Mutating a minibinder against an Aquirufa 3-keto-disaccharide hydrolase domain-containing protein

The binder covered a patch of the target made up of strand segments and the loops around them. This surface offered backbone groups for strand pairing, a loop tryptophan followed by two arginines, and a scattering of aliphatic and polar side chains. The target was a 3-keto-disaccharide hydrolase domain-containing protein from Aquirufa, and the binder was a 64-residue minibinder. All structures and effects on binding described here were computed, not measured at the bench.

Target sequence: MFMKKIVLTVMIGLLACNLGFSQKGKWVELFDGKTLDGWKASERPESFRVEDGNLVVEGQRAHLYYDGAFNNHDFKDFEVQARIMTFPGANSGLYVHTDFLPGDWPKQGYEIQVNNSHTDWRRSASLYNVVDCAEVYVKDNEWYDMLVTVKGNRIVTKINGITVVDYTQPASPLRNKGQELRLIKNGTIAIQAHDPKSKVMYKSIKVRLL

Starting binder sequence: MKRRIKVIDPVLASQFFDELLAKLLAASDGSEEGKEKAYEKFLDIIEEEAESGGPNSSAIQLVR

Co-folded model of the target and the binder:
């Protein structure tokens, strides 16, 4: 009786997992801390490495796209949380609702800025060239958590629980030339390597479906 | 919490604010302290623009 109940419970649990039941509300780590499995570099894969449990971003322009199996790397209403450290003068970015583009700056989606002391005044948690924050919330050489919530037509960015941007996309959004696809839609996420003087580390990159 | 400045017009930002900071940085002595002073002056000018209703004030939101 007891062993039969345990076996049935385990089998039901395994079948539920194998049938791909929804994982809404659960955090899923997209970076395993050891490899870049499930990630695809747009170019220059040497700009991305794993060191001491961190994704280290340091090198020439490149973007590392999530292309793994979770939700078929296609997110709509979701959150992403990244634990980030910037080194002095560094520029990076976390893209949402983007699509793989070889060899260029991403054309689709929103770039959530990572920048605490670079010469660009657009600071961390800005929606880059949409709604830009001109002040820093954290210093270089300090770990912080960035949370990005995308639901419906709304994007909210937070640093360490503090709301930085709360934006609702209008019907006819104002965009710079060449940035007209900075729009809410669906897609994957990506991590930017900006230039060799821009070293940034990501300790965690996790998502949850909403 | 000092000042919370949001720039909500990316076209005006590219035309005016990028150049403003570049000019302030070029006039600095290039030290880390000089760059910090240039950035604080950049923020002061943006805030004054928003408060005075200057030509670029529509690009700026001051968050209380």
């Amino acid at each position: 009786m007891f062993m039969k109940k345990i076996v049935l419970t385990v089998m039901i649990g395994l079948l539920a997992c194998n049938l791909g039941f929804s994982q809404k509300g659960k955090w899923v780590e997209l970076f395993d801390g050891k490899t870049l499995d499930g990630w695809k570099a747009s170019e220059r894969p040497e700009s991305f490495r794993v060191e001491d449990g961190n994704l280290v971003v340091e090198g020439q322009r490149a973007h590392l796209y999530y292309d793994g199996a979770f939700n078929n790397h296609d997110f709509k209403d979701f959150e992403v949380q990244a634990r980030i450290m910037t080194f002095p003068g560094a520029n990076s970015g976390l893209y949402v609702h983007t699509d793989f583009l070889p060899g260029d700056w991403p054309k689709q989606g929103y770039e959530i800025q990572v920048n605490n002391s670079h010469t660009d005044w657009r600071r961390s948690a800005s929606l880059y060239n949409v709604v830009d924050c001109a002040e820093v919330y954290v210093k270089d050489n300090e770990w912080y958590d960035m949370l990005v919530t995308v639901k419906g037509n709304r994007i909210v960015t937070k640093i360490n629980g503090i709301t930085v941007v709360d934006y609702t996309q209008p019907a006819s959004p104002l965009r710079n030339k060449g940035q007209e696809l900075r729009l809410i839609k669906n897609g994957t996420i990506a991590i930017q390597a900006h230039d060799p003087k821009s070293k940034v580390m990501y300790k965690s990159i996790k998502v949850r479906l909403l | 919490m000092k000042r919370r400045i949001k720039v909500i017009d990316p076209v005006l930002a590219s035309q005016f604010f990028d150049e403003l900071l570049a000019k302030l940085l070029a006039a600095s002595d290039g030290s880390e302290e000089g760059k910090e002073k240039a950035y604080e002056k950049f923020l002061d000018i943006i805030e004054e623009e928003a408060e005075s209703g200057g030509p670029n004030s529509s690009a700026i939101q001051l968050v209380r």

In the starting model, the binder's first strand paired with the backbone of target Asp132 and Ala134, while its first two helices lay against the loops carrying target Trp121, Asn129 and Asn176. Each variant made one binder mutation in the baseline, meaning the best design up to that point. Throughout, residues numbered above 100 belong to the target and the rest to the binder.

1. Leu21→Phe, in the first helix, was predicted to bind more tightly. Leucine had touched only target Trp121, whereas phenylalanine also reached Thr119 and Asp120, suggesting that the broader ring covered this loop better. Binder Tyr39 changed partners too, trading contact with Trp121 and a hydrogen bond to Arg123 for contact with Ala134 and a hydrogen bond to the Val136 backbone. This variant became the baseline.

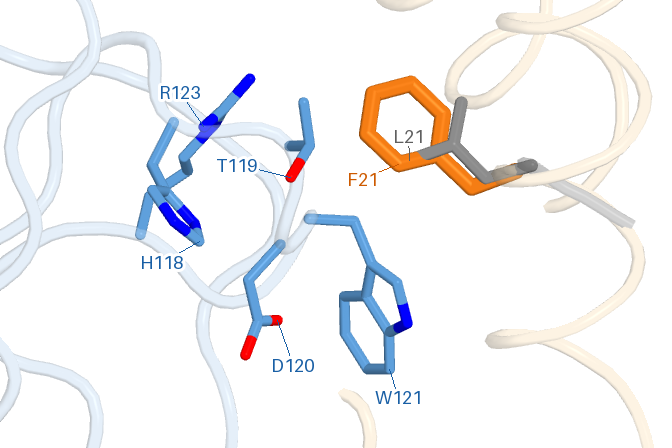
Leu21→Phe, with the old side chain in gray, the new one in orange, and target residues including Thr119, Asp120 and Trp121 in blue. Here and below, any dashes link polar atoms that lie close in one sampled model; the text follows the consensus of the predictions, so the two can differ.

2. With Ser14→Lys, also in the first helix, the modelled interface deteriorated sharply. Serine had formed a hydrogen bond with target Asn176, and the lysine variant could not be placed reliably on the target. A long, charged side chain may have fitted poorly where a small hydroxyl had served. Ser14 was kept.

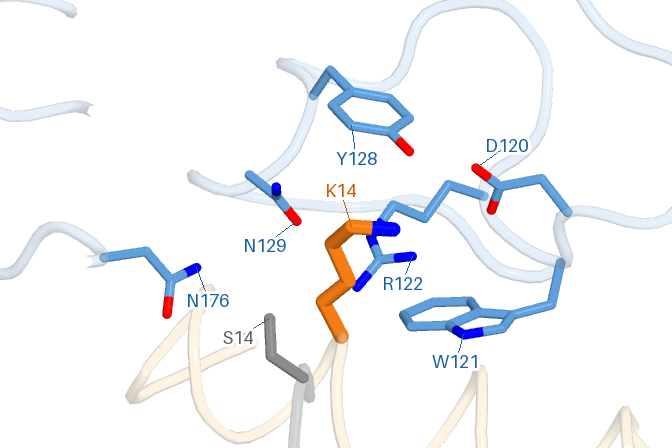
Ser14→Lys laid onto the baseline pose, near target Trp121, Arg122, Asn129 and Asn176.

3. Ala13→Ile, in the same helix, was expected to hurt. The alanine methyl had rested against target Trp121, but isoleucine made no consistent contact with the target. The branched side chain was perhaps too bulky to sit beside the indole ring, and the baseline stood.

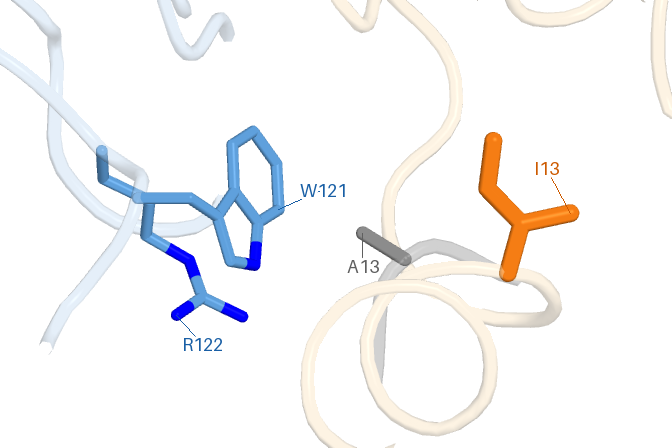
Ala13→Ile beside target Trp121 and Arg122.

4. The Ile8→Leu variant, altered in the loop after the first strand, was predicted to bind much more weakly. Isoleucine had only grazed target Val130 and Val131, and leucine just brushed Leu174. Binder Lys6 lost contact with Cys133, while Tyr39 exchanged its hydrogen bond to the Val136 backbone for one to Arg123. These modest shifts did not explain so large a drop. Ile8 stayed.

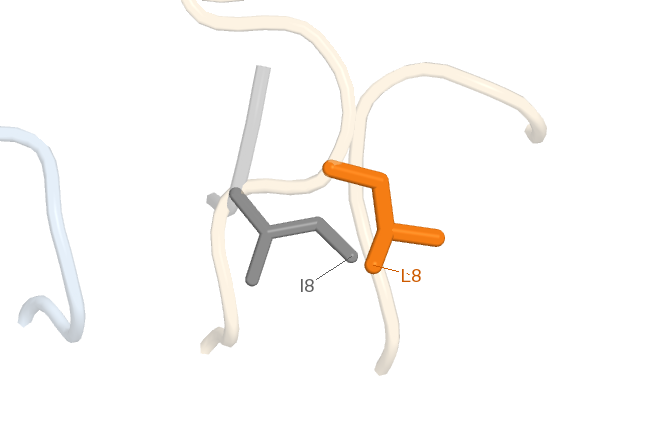
Ile8→Leu, with the baseline binder laid onto the variant's pose and no target residue close enough to draw.

5. Asp18→Leu, in the first helix, was expected to hurt badly. Aspartate had made a hydrogen bond to target Trp121 and a salt bridge with Arg122, and leucine could supply neither. No dependable binding arrangement emerged, plausibly because those polar links had helped to position the helix. The mutation was dropped.

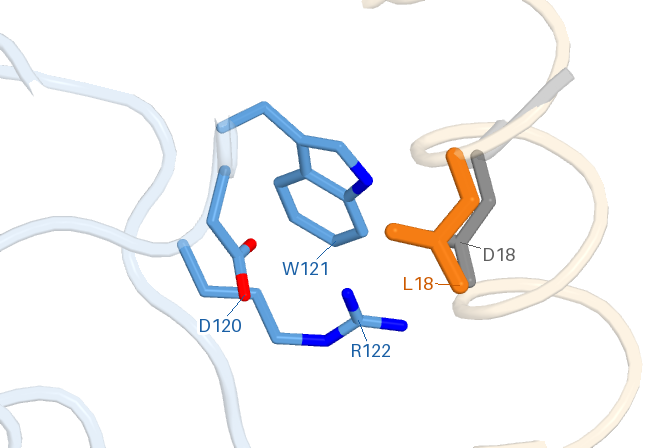
Asp18→Leu overlaid on the baseline pose, with target Asp120, Trp121 and Arg122.

6. Much weaker binding was predicted for Ser14→Leu in the first helix. It removed the hydroxyl that had bonded to target Asn176 and left the binder's placement uncertain. Since both a charged and a nonpolar replacement had fared badly, the likely cause was added bulk, the missing hydrogen bond, or both. Serine again remained.

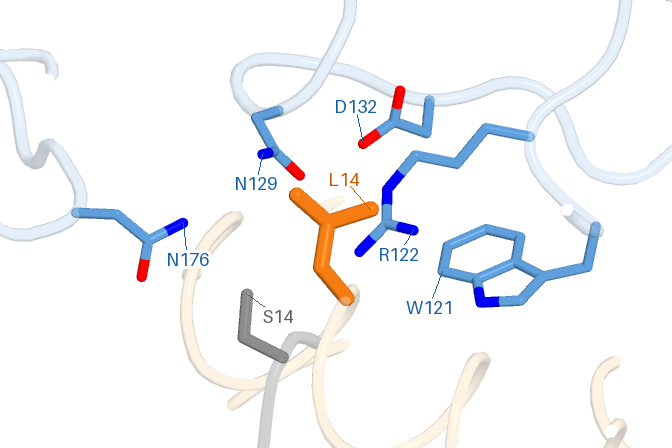
Ser14→Leu laid onto the baseline pose, near target Trp121, Asn129, Asp132 and Asn176.

7. The modelled interface deteriorated with Pro10→Asn, near the start of the first helix. Proline had lain against target Asn129, Val130 and Leu174, with a backbone hydrogen bond to Asn176. Asparagine instead touched Trp121 and formed hydrogen bonds with Asn129, Asp132 and the Val130 backbone. Elsewhere, binder Arg4 lost contact with Tyr137, and Phe21 with Asp120. The new polar bonds apparently did not make up for proline's rigidity and nonpolar fit, and Pro10 was retained.

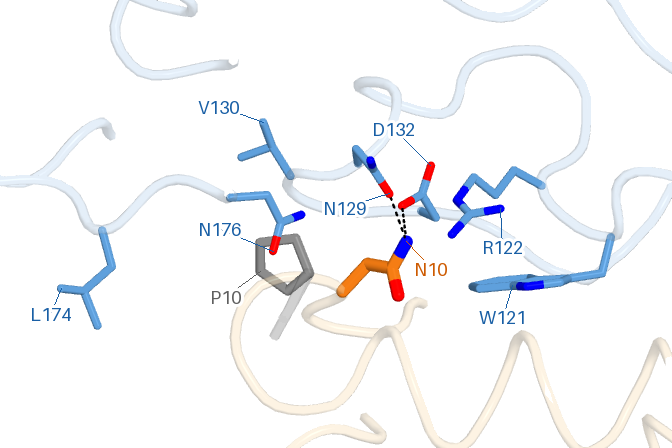
Pro10→Asn among target Asn129, Val130, Asp132, Leu174 and Asn176.

8. Phe17→Ile, in the first helix, was predicted to bind far more weakly. Both side chains touched target Trp121, but in the variant binder Phe21 lost contact with Asp120, and Tyr39 no longer leaned on Ala134. A beta-branched residue was probably a poor substitute for a flat ring against the indole. The baseline was unchanged.

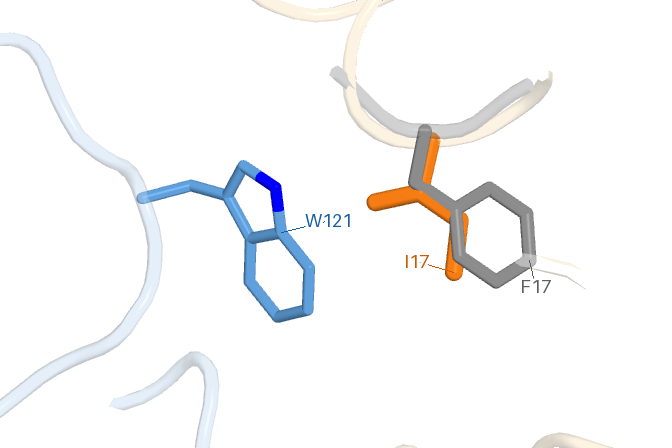
Phe17→Ile next to target Trp121.

9. Val7→Thr, in the first strand, was expected to hurt. Threonine kept valine's contact with target Trp121 and its backbone pairing with Asp132, and added packing and a further hydrogen bond at Asp132. Binder Ser14 gained a hydrogen bond to Asn129, while Tyr39 regained Trp121 but lost its packing with Ala134 and its bond to the Val136 backbone. Burying a hydroxyl beside the tryptophan may have cost more than the new bonds returned. Val7 stayed.

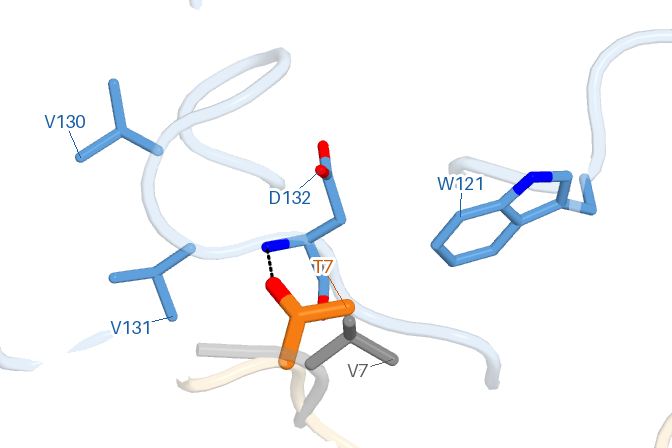
Val7→Thr with target Trp121, Val130, Val131 and Asp132.

10. With Ile5→Thr, in the same strand, the modelled interface deteriorated severely. Isoleucine had rested on target Ala134, with backbone hydrogen bonds to Ala134 and Glu135. The variant had no well-defined position on the target. Threonine could in principle make the same backbone bonds, so the loss of nonpolar bulk seemed the likelier cause. Ile5 was kept.

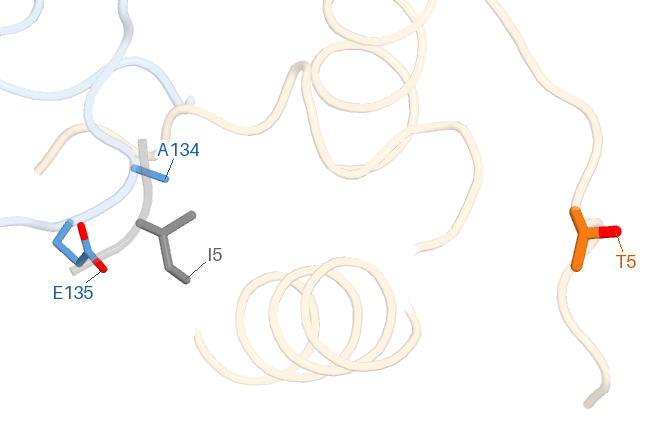
Ile5→Thr overlaid on the baseline pose, beside target Ala134 and Glu135.

11. Arg3→Pro, in the loop before the first strand, was predicted to bind much more weakly. Arginine had lain against target Glu135, and with proline the complex could not be modelled with confidence. Losing a positive charge near the glutamate, or constraining the backbone leading into the strand, could have been responsible. The mutation was discarded.

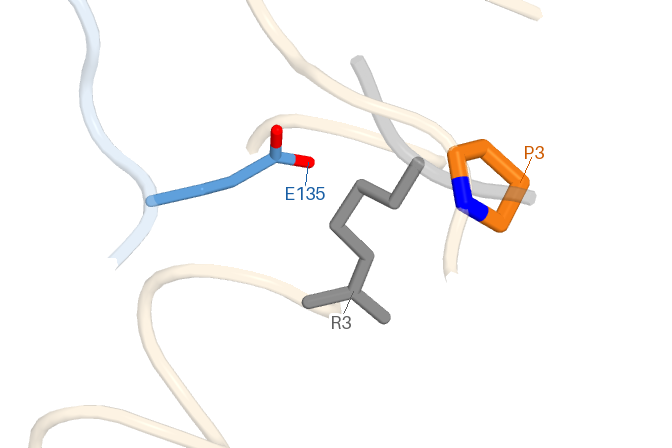
Arg3→Pro near target Glu135.

12. Phe21→Ala, in the first helix, was expected to hurt greatly. The ring had spanned target Thr119, Asp120 and Trp121, and without it no reliable placement was found. A methyl group was presumably too short to reach a loop that both leucine and phenylalanine had touched. Phe21 remained.

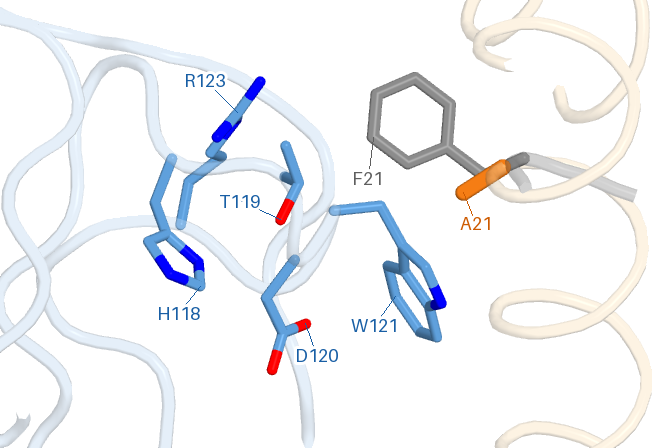
Phe21→Ala laid onto the baseline pose, near target Thr119, Asp120 and Trp121.

13. Tyr39→Phe, in the second helix, left predicted binding about the same. Removing the hydroxyl cost the hydrogen bonds to the backbone of target Ala134 and Val136. The ring still touched Arg123 and Val136 and met Trp121 in place of Ala134, while binder Arg4 gained contact with Glu135. The hydrogen bonds therefore seemed either dispensable or offset by the new contacts. The baseline kept Tyr39.

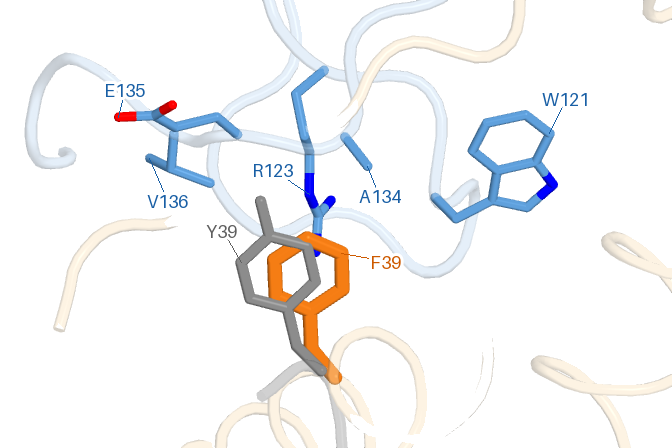
Tyr39→Phe among target Trp121, Arg123, Ala134 and Val136.

14. Weaker binding was predicted for Phe17→Leu, in the first helix. Leucine still touched target Trp121 and nothing else changed, so the contacts alone did not explain the result. The penalty was milder than with isoleucine, possibly because leucine suits a helix better, though neither matched the aromatic ring. Phe17 stayed.

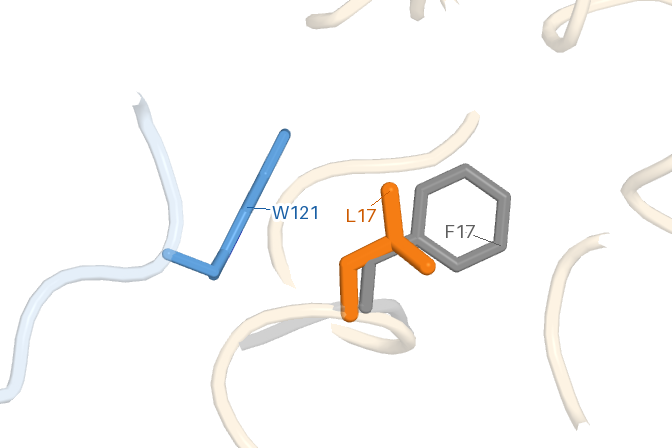
Phe17→Leu next to target Trp121.

15. The modelled interface deteriorated sharply with Phe21→Glu in the first helix. The ring that had covered target Thr119, Asp120 and Trp121 was gone, and the binder's position became uncertain. A carboxylate close to Asp120 was probably unfavorable, and the series at this position pointed to a need for a large nonpolar surface. The baseline stood.

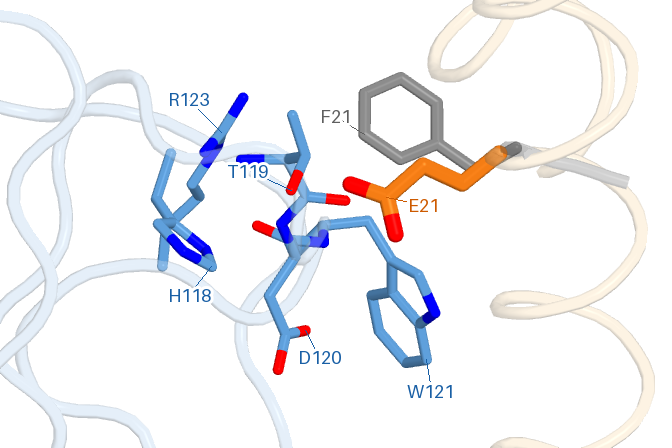
Phe21→Glu overlaid on the baseline pose, near target Thr119, Asp120 and Trp121.

16. Ser57→Ala, in a loop near the binder's C-terminus, was expected to help. Neither side chain made lasting contact with the target. Binder Tyr39 regained contact with target Trp121 and lost its hydrogen bond to the Val136 backbone, and Arg4 lost contact with Tyr137. These changes did not clearly account for the gain, which may have come indirectly through the binder's own fold. This variant became the baseline.

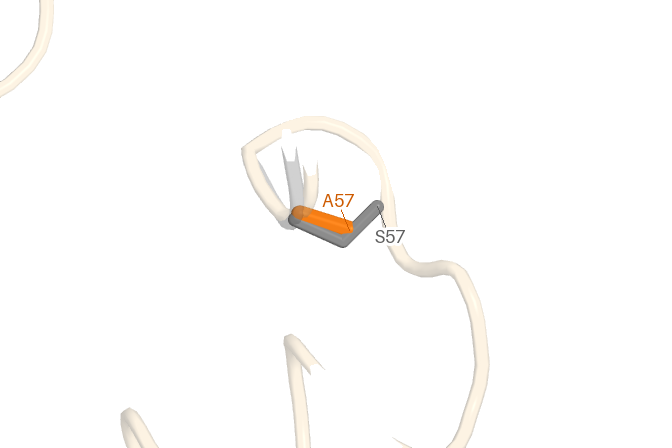
Ser57→Ala, with no target residue close enough to draw.

17. Phe42→Tyr, in the second helix, was predicted to bind far more weakly. Either ring touched target Trp121, but binder Tyr39 lost its contact with that residue. The added hydroxyl may have been hard to accommodate in the nonpolar cluster around the tryptophan. Phe42 was retained.

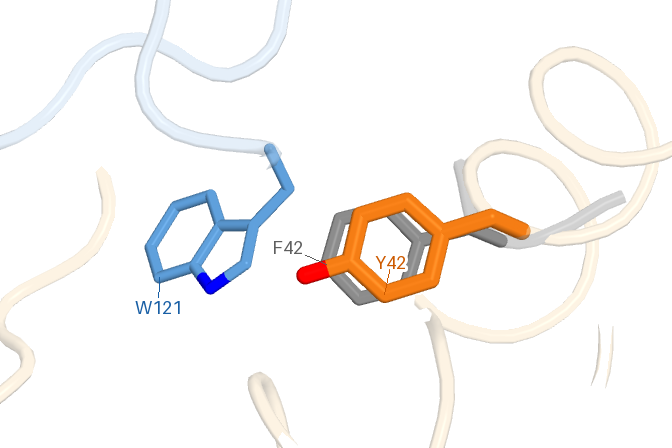
Phe42→Tyr beside target Trp121.

The best design overall carried Leu21→Phe and Ser57→Ala. It was predicted to bind much more tightly than the starting binder, and its interface was modelled with confidence.

Final binder sequence: MKRRIKVIDPVLASQFFDELFAKLLAASDGSEEGKEKAYEKFLDIIEEEAESGGPNASAIQLVR

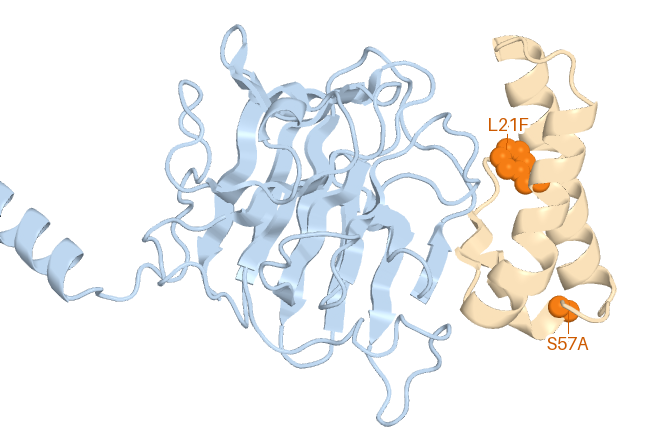
The whole final complex, with the target in pale blue, the binder in pale orange, and binder Phe21 and Ala57 as orange spheres.

The predictions favored a binder that surrounded target Trp121 with closely fitted nonpolar side chains: valine at binder position 7, a small alanine at 13, and phenylalanines at 17, 21 and 42. Position 39 accepted either tyrosine or phenylalanine. Around this cluster, they favored hydrophobic Ile5 and Val7 on a strand paired with target Ala134 and Asp132, acidic Asp18 facing Trp121 and Arg122, and rigid Pro10 and small, polar Ser14 near Asn176. In the binder's loops, Arg3, Ile8 and Ala57 were preferred to the alternatives tried, although the latter two had little or no contact with the target.

The predictions disfavored added bulk at positions 13 and 14, aliphatic replacements at 17 and 18, a tiny or acidic residue at 21, and new hydroxyl groups at 5, 7 and 42. Extra hydrogen bonds at positions 7 and 10 came with weaker predicted binding, suggesting that on this surface they were not worth the loss of a good nonpolar fit.